Mutations in an antibody Fv modelled against a DUF2383 domain-containing protein

Target, a DUF2383 domain-containing protein from unclassified Eubacteriales: MVKKMIEMDENKNMYETLKFLLEDLTKQSNDIKNAYKHMYDNCKEYDKEIFQRMYTNGVKHYKMLKELLNTLYKMDYNDENETIKSYKKYDAEKCIMDTYDILDDYTKLYTNIEGKDIYKDMIFEIIQDLQKNISMLNLVYMGEE

Starting Fv: VH: EVQLLESGGGLVQPGGSLRLSCAASGFSFEFYNMSWVRQAPGKGLEWVSAIDSRGGNTYYADSVKGRFTISRDNSKNTLYLQMNSLRAEDTAVYYCAKVRTGFDYWGQGTLVTVSS VL: DIQMTQSPSSLSASVGDRVTITCRASQSIDSVVNWYQQKPGKAPKLLIYAYSLLRSGVPSRFSGSGSGTDFTLTISSLQPEDFATYYCQQFNFSGPTTFGQGTKVEIK

Computed backbone of the complex, before any changes:
């Protein structure tokens, strides 16, 4: 009885932890996607291709997480009440740091998914895309001096 | 470095009003929910209020509902708490907190004393 | 309203001791449980979020566990810098949150 009760409660904690991490990351993926769009709209012409690729991937990541929330938890992430954000003084250095932060969070999600689930492969793909984003942002940063 | 700096605390009489500010730097302020937490002298932590990153949704503890108003100005990286109809039990250090996985970063606090 | 009740309210321990602090929710919660450390005159610091996940830079001697309505913070081998007050919290991204009343860990 005690072991069975403990196992039930441990599964509930795992369920709630994954839900919590996915909710957090879905919000953060929407925010970083919008930050990449801002960079695209305001960057120099020779950097536009870099930010277009980052934004395109950001849209993909956001959609993947929204679908995952719906599939696993029957949740719909609602962004209908989004207000226009001010990105004053938002530069490549700040964008690098924000990308690093979300990469760390995806890594925590990855290490907390057990087994060889399809979600683990999805999260790993996002991690690889964000590492490429950081590399591309460093090129932008070096070009700005 | 994430930095949060509260200001606007002080001595005020019961029934009075006070406006707290929290200046934020070192992070993209507009991405994060923000919160106020207070701690009466010698007592534990008490959550006061929270506001989402978009400013559209606000939440209040029952003890302050109707008297306190949380707001933010994302163009100034500043969080506010308007406190009206102050009572002796509102005496506390008020902390501003950056919200993500919890209250991830806190300011140093500003003391509010409500006393005749 | 969800109440978070910590026990003990204070304890005395020596360096090297294993310390366990408990936190009980008044009812089953759909939110997660976080833990904070606060030293005198300082703001609290987030240690553990979502029951058991350590924040970056938090030593591995800290661990969180628990289920249902009963949650624990454990310090496996108490160090001099760990003498502080600890708070649990039921937390979610949008809505009211509640702190426990705190547990003071003092040097024996």
């Amino acid at each position: 009885m005690v072991k069975k009760m403990i196992e039930m409660d441990e599964n509930k904690n795992m369920y709630e932890t994954l839900k919590f991490l996915l909710e957090d990351l879905t919000k953060q993926s929407n925010d970083i996607k919008n930050a990449y769009k801002h960079m695209y709209d305001n960057c120099k012409e020779y950097d536009k291709e870099i930010f277009q690729r980052m934004y395109t991937n950001g849209v993909k990541h956001y959609k993947m997480l929204k679908e995952l929330l719906n599939t696993l938890y029957k949740m719909d992430y609602n962004d209908e009440n989004e207000t226009i954000k001010s990105y004053k003084k938002y530069d490549a250095e700040k964008c690098i740091m924000d990308t690093y932060d979300i990469l760390d969070d995806y890594t925590k999600l990855y290490t907390n998914i057990e087994g060889k689930d399809i979600y683990k492969d999805m999260i790993f793909e996002i991690i690889q895309d964000l590492q490429k984003n950081i590399s591309m942002l460093n090129l932008v940063y070096m070009g700005e001096e | 470095e994430v930095q949060l700096l509260e200001s606007g605390g002080g001595l005020v009489q019961p029934g009075g009003s006070l406006r707290l500010s929290c200046a934020a730097s070192g992070f993209s302020f507009e991405f994060y929910n923000m919160s106020w937490v207070r701690q009466a002298p010698g007592k534990g932590l008490e959550w006061v209020s929270a506001i989402d990153s978009r400013g559209g949704n606000t939440y209040y503890a029952d003890s302050v509902k109707g008297r306190f108003t949380i707001s933010r100005d994302n163009s100034k990286n500043t969080l506010y708490l308007q406190m009206n109809s102050l009572r002796a039990e509102d005496t506390a250090v008020y902390y501003c907190a950056k919200v993500r996985t919890g209250f991830d970063y806190w300011g140093q606090g500003t003391l509010v004393t409500v006393s005749s | 309203d969800i109440q978070m009740t910590q026990s003990p309210s204070s304890l005395s321990a020596s360096v090297g001791d294993r310390v366990t602090i408990t936190c009980r929710a008044s009812q089953s919660i759909d939110s997660v449980v976080n833990w904070y450390q606060q030293k005198p005159g300082k703001a609290p610091k987030l240690l553990i979020y979502a029951y058991s996940l350590l924040r970056s830079g938090v030593p591995s001697r800290f661990s969180g566990s628990g289920s249902g309505t009963d949650f624990t913070l454990t310090i496996s081998s108490l160090q001099p810098e760990d003498f502080a007050t600890y708070y649990c919290q039921q937390f979610n991204f949008s809505g009211p949150t509640t702190f426990g009343q705190g547990t003071k860990v003092e040097i024996k």

The site comprised a helical surface and an adjoining loop. In the starting model, the light chain surrounded target F20, heavy R100 paired with target D24 and D105, and the first two heavy CDRs reached target K27, D98 and the loop around E82. Numbering runs sequentially along each chain, and residues without a heavy or light label belong to the target. All structures and binding outcomes were predicted computationally, and none was measured. Each mutant was built on, and compared with, the best design so far, termed the template.

Predicted binding after heavy S28->H + light Y49->E + light F91->L deteriorated sharply. In the template, heavy S28 hydrogen-bonded to D98, light Y49 lay against K108 and light F91 against F20. The mutant could not be placed reliably. A smaller side chain beside F20 may have contributed, but no mutation could be singled out.

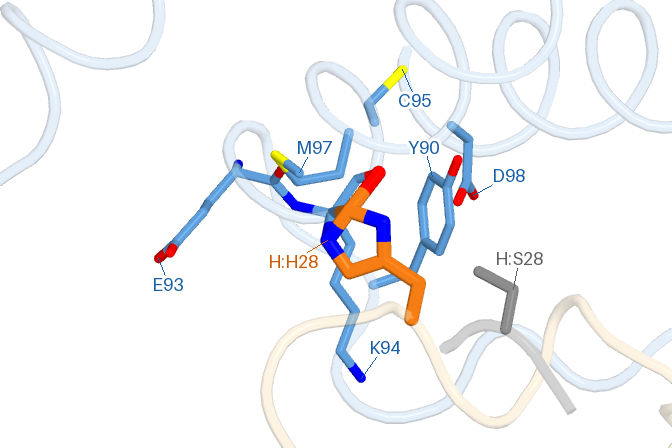
Heavy S28->H near target K94, M97 and D98, with the old side chain gray, the new one orange and target residues blue, as in all close-ups. Throughout, dashed lines are the polar contacts of just the one model drawn; the text follows the consensus of the predictions, so the two can differ.

Modelled binding strength for heavy R54->L + light Y49->E + light A50->W seemed far lower than for the template, and the binding position was uncertain. Leucine could not reproduce the salt bridge from heavy R54 to E82, and tryptophan may have been too bulky where light A50 met F20. Glutamate at light 49 might have paired with K108, but both mutants carrying it fared badly.

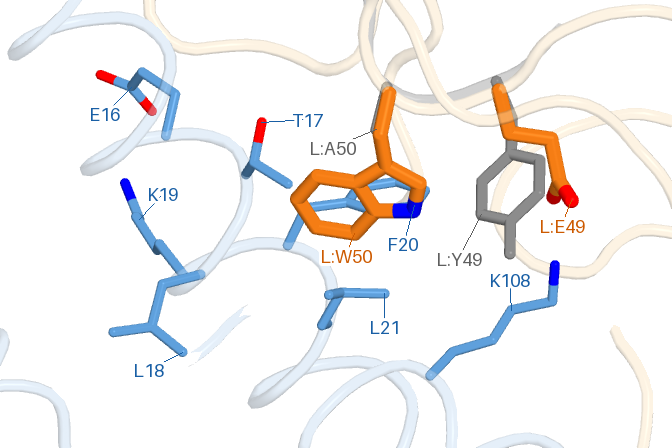
Light A50->W + light Y49->E, laid onto the earlier pose, near target T17, F20, L21 and K108.

The heavy S28->T + light Y51->N mutant looked like a much better binder in the prediction and became the template. Heavy T28 kept the hydrogen bond to D98 and added contact with Y90, plausibly through its extra methyl group. Light N51 exchanged the tyrosine's packing against N13 and E16 for a hydrogen bond to N13. Light A50 and L53 gained contact with T17, although some contacts, including light Y49 with K108, were lost.

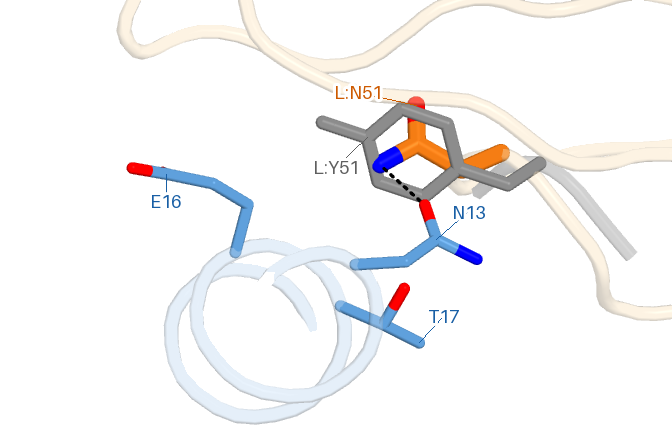
Light Y51->N near target N13, E16 and T17.

Given heavy F31->Y + light D30->G, predicted binding dropped steeply, and no dependable complex emerged. Heavy F31 had sat against D31 and D98, with its backbone bonded to K27, whereas light D30 had only grazed E16 and K19. The added hydroxyl may have crowded the ring's site, though glycine could also have loosened the light CDR1 loop.

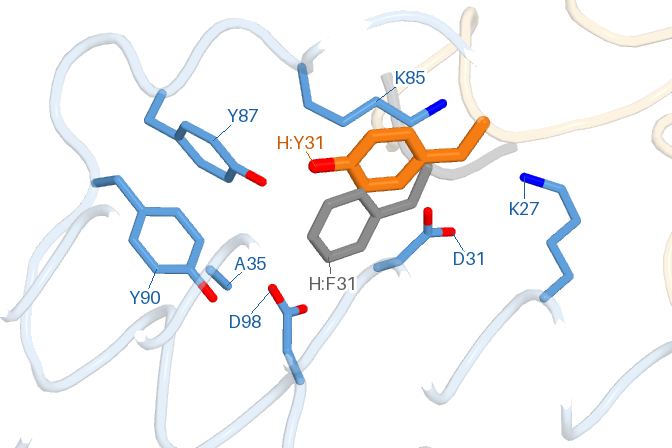
Heavy F31->Y among target K27, D31, Y87 and D98.

Heavy Y32->N + heavy R100->K + light L54->W greatly weakened the modelled interaction, leaving the Fv without a credible placement. Heavy R100 had formed a salt bridge with D105, heavy Y32 had brushed D101, and the light L54 backbone had bonded to K108. Lysine retained the charge but lacked arginine's broad hydrogen-bonding group, one possible cause of the loss.

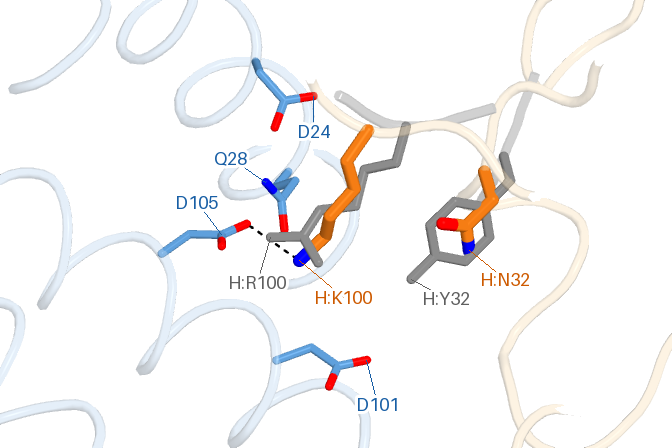
Heavy R100->K + heavy Y32->N near target D24, Q28, D101 and D105.

Heavy F31->N + heavy R54->D was flagged for a large predicted affinity loss. The Fv adopted a different pose, in which heavy N31 only skimmed M75 and D76 and heavy D54 found no stable partner. Heavy R54 had bridged to D31 and E82, so the charge reversal probably introduced repulsion just as the neighbouring aromatic contact was removed.

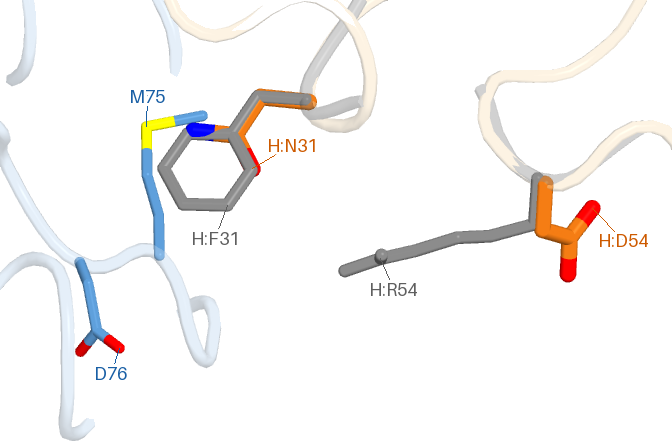
Heavy F31->N + heavy R54->D near target M75 and D76, with the old binder laid onto the new pose.

Computed binding after heavy G55->L + light N51->Y improved, and this mutant became the template. Leucine rested against E82, where glycine had made no lasting contact, and heavy E30 and S53 gained hydrogen bonds to the backbone of S86 and to T83, respectively. Light Y51 returned to N13 and E16. Since this reversion accompanied a further gain, the earlier improvement probably owed more to heavy T28 than to light N51.

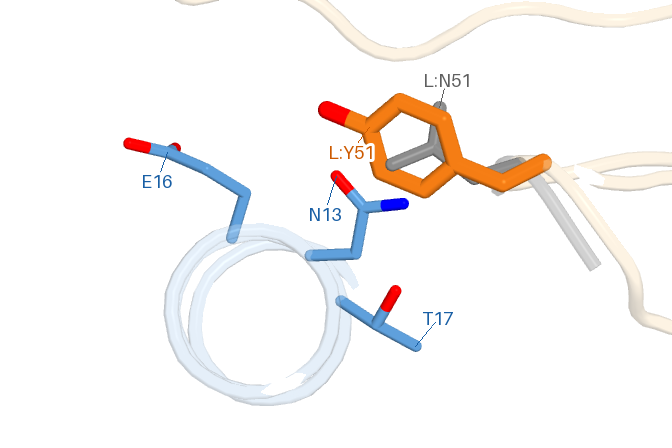
Light N51->Y near target N13, E16 and T17.

Predicted binding strength for heavy L55->G + light F93->S seemed lower than for the template. Glycine gave up the E82 contact, and heavy E30 and S53 lost contacts with the same loop. Serine did not replace the light F93 ring, which had covered F20, E23 and D24. Both mutations removed packing surface, and either could have explained the decline.

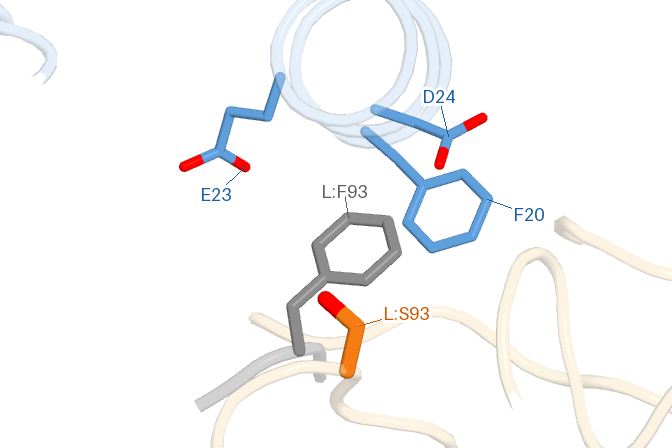
Light F93->S near target F20, E23 and D24.

In the model, heavy Y32->V + light L54->Q looked like neither a better nor a worse binder, and was not retained. Valine lost a marginal contact with Q28, while glutamine stayed at the fringe of K108, as leucine had. Both side chains appeared peripheral.

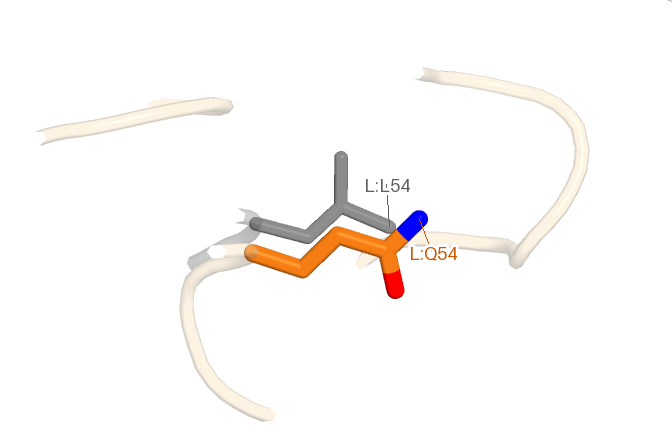
Light L54->Q, with no target residue close enough to be drawn.

With heavy R54->Q + heavy R100->N, expected binding fell markedly. Heavy R54 had engaged K27, Y77, N78, E82 and T83, and heavy R100 had formed salt bridges with D24 and D105. Neither amide held a steady contact, the pose shifted, and heavy E30 lost its hold on the target loop. Removing both positive charges probably suited this acidic surface poorly.

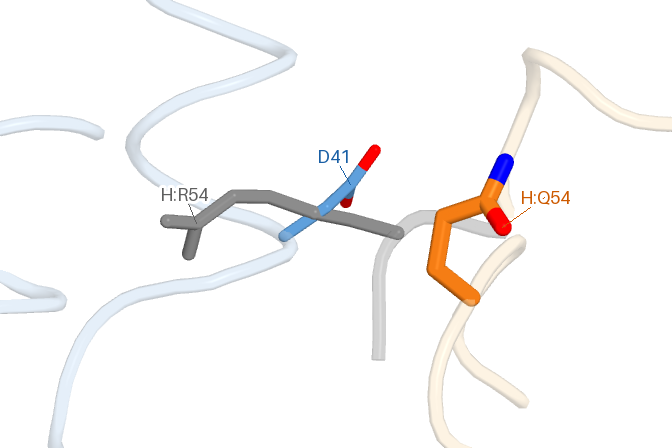
Heavy R54->Q near target D41, with the old binder laid onto the new pose.

Heavy L55->F + light D30->N + light S52->F strengthened the predicted interaction, and all three mutations entered the template. Heavy F55 extended across N81 as well as E82. Light F52 met M14 and T17, offering nonpolar surface where serine had made no stable contact. Light N30 had no steady partner, but removed a negative charge close to E16. Heavy T101 also gained contact with D24, and the light A50 backbone bonded to T17. The individual contributions were not resolved.

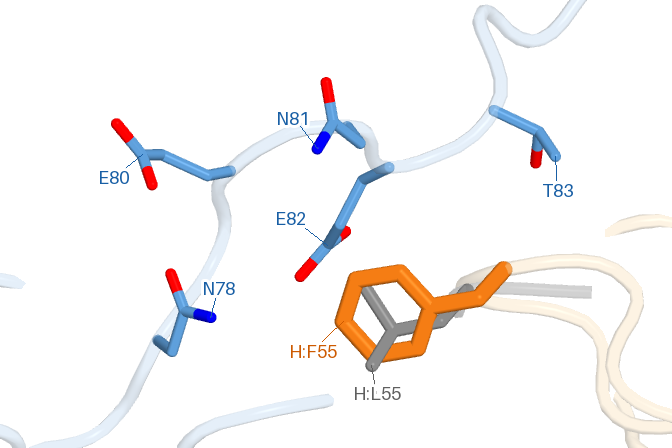
Heavy L55->F near target N78, N81 and E82.

For heavy F55->R + light Y49->W, the prediction indicated a large affinity loss. Heavy R55 bonded to the N78 backbone and still touched N81, but lost E82 despite their opposite charges. Light W49 pressed against L21, where tyrosine had only skirted F20, L21 and K108. Heavy R100 and T101 lost their packing against D24, and light A50 its bond to T17, suggesting that the larger ring may have disturbed the centre of the interface.

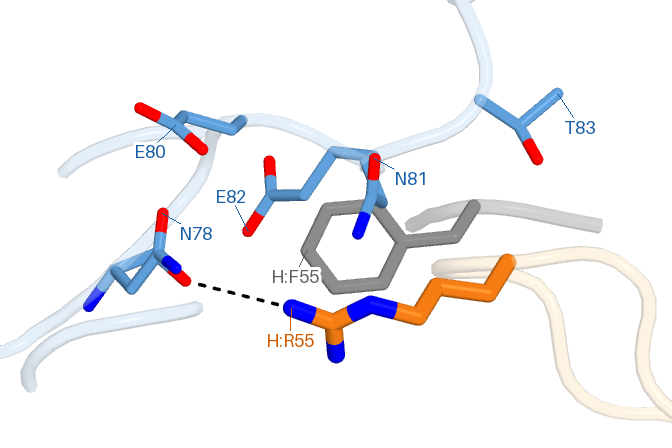
Heavy F55->R near target N78, E80, N81 and E82.

Modelled binding after heavy R54->Q + heavy T101->P remained comparable, and the template was kept. Here heavy Q54 preserved hydrogen bonds to Y77, N78 and T83 and replaced the E82 salt bridge with a hydrogen bond. Proline lost D24 and retained only slight contact with F20. The charge at heavy 54 thus appeared dispensable in this setting, implicating heavy R100->N, alone or in combination, in the earlier loss with heavy Q54.

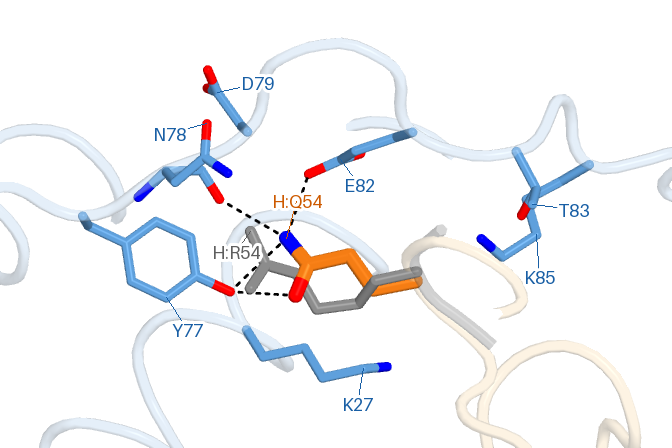
Heavy R54->Q near target Y77, N78, E82 and T83.

Computed binding strength for light Y49->N + light F93->W seemed far below that of the template. Asparagine made no lasting contact, and tryptophan kept F20 but lost E23 and D24. Heavy T101 and light A50 also came away from F20, and heavy R100 lost its packing against D24. The fit around F20 appeared sensitive to side-chain size and shape.

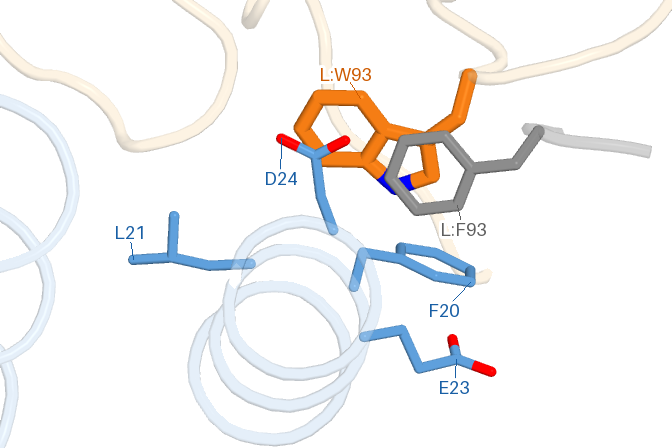
Light F93->W near target F20, E23 and D24.

The heavy E30->I + light Y49->F mutant was predicted to bind about as well as the template and was not adopted. Isoleucine lay against K85 and Y87, perhaps offsetting the lost hydrogen bonds to the S86 and Y87 backbone. Light F49 contacted K108. It was the only replacement at light 49 not accompanied by a large loss, suggesting that the six-membered ring mattered more than the hydroxyl.

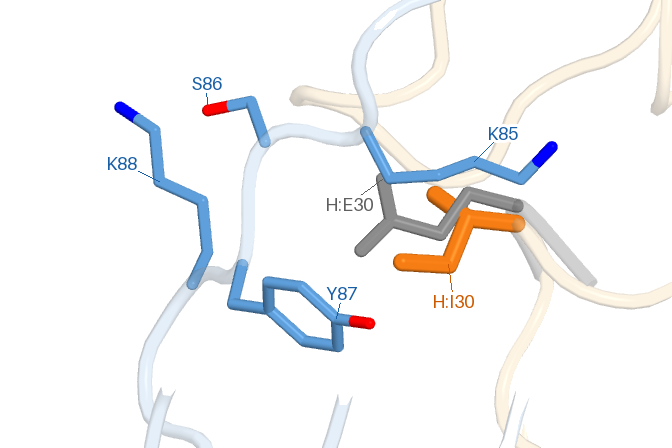
Heavy E30->I near target K85, S86 and Y87.

The best design carried heavy S28->T + heavy G55->F + light D30->N + light S52->F. Its interface was modelled with confidence, and its predicted binding was far better than that of the starting Fv.

Final Fv: VH: EVQLLESGGGLVQPGGSLRLSCAASGFTFEFYNMSWVRQAPGKGLEWVSAIDSRFGNTYYADSVKGRFTISRDNSKNTLYLQMNSLRAEDTAVYYCAKVRTGFDYWGQGTLVTVSS VL: DIQMTQSPSSLSASVGDRVTITCRASQSINSVVNWYQQKPGKAPKLLIYAYFLLRSGVPSRFSGSGSGTDFTLTISSLQPEDFATYYCQQFNFSGPTTFGQGTKVEIK

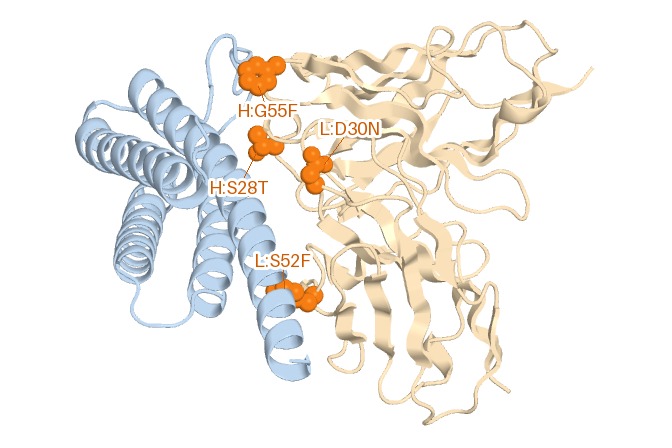
The final complex, with the target pale blue, the binder pale orange and side chains that differ from the start as orange spheres.

Overall, the predictions favored a close nonpolar fit around target F20, provided by light V32, A50, F91 and F93, with tyrosine or phenylalanine nearby at light 49. They favored arginine at heavy 100 against D24 and D105, phenylalanine at heavy 31 between D31 and D98, and a long hydrogen-bonding side chain at heavy 54, either arginine or glutamine, for the loop around E82. Gains accompanied added packing at the margins, from threonine at heavy 28, leucine or phenylalanine at heavy 55 and phenylalanine at light 52, along with a neutral amide at light 30 near E16. Heavy 30, 32 and 101 and light 54 tolerated some change. Because mutations were always combined, these preferences remained inferences. The predictions argued against tryptophan around F20, an acidic residue at heavy 54 or light 49, and replacement of heavy F31, heavy R100 or light F93, even with similar side chains.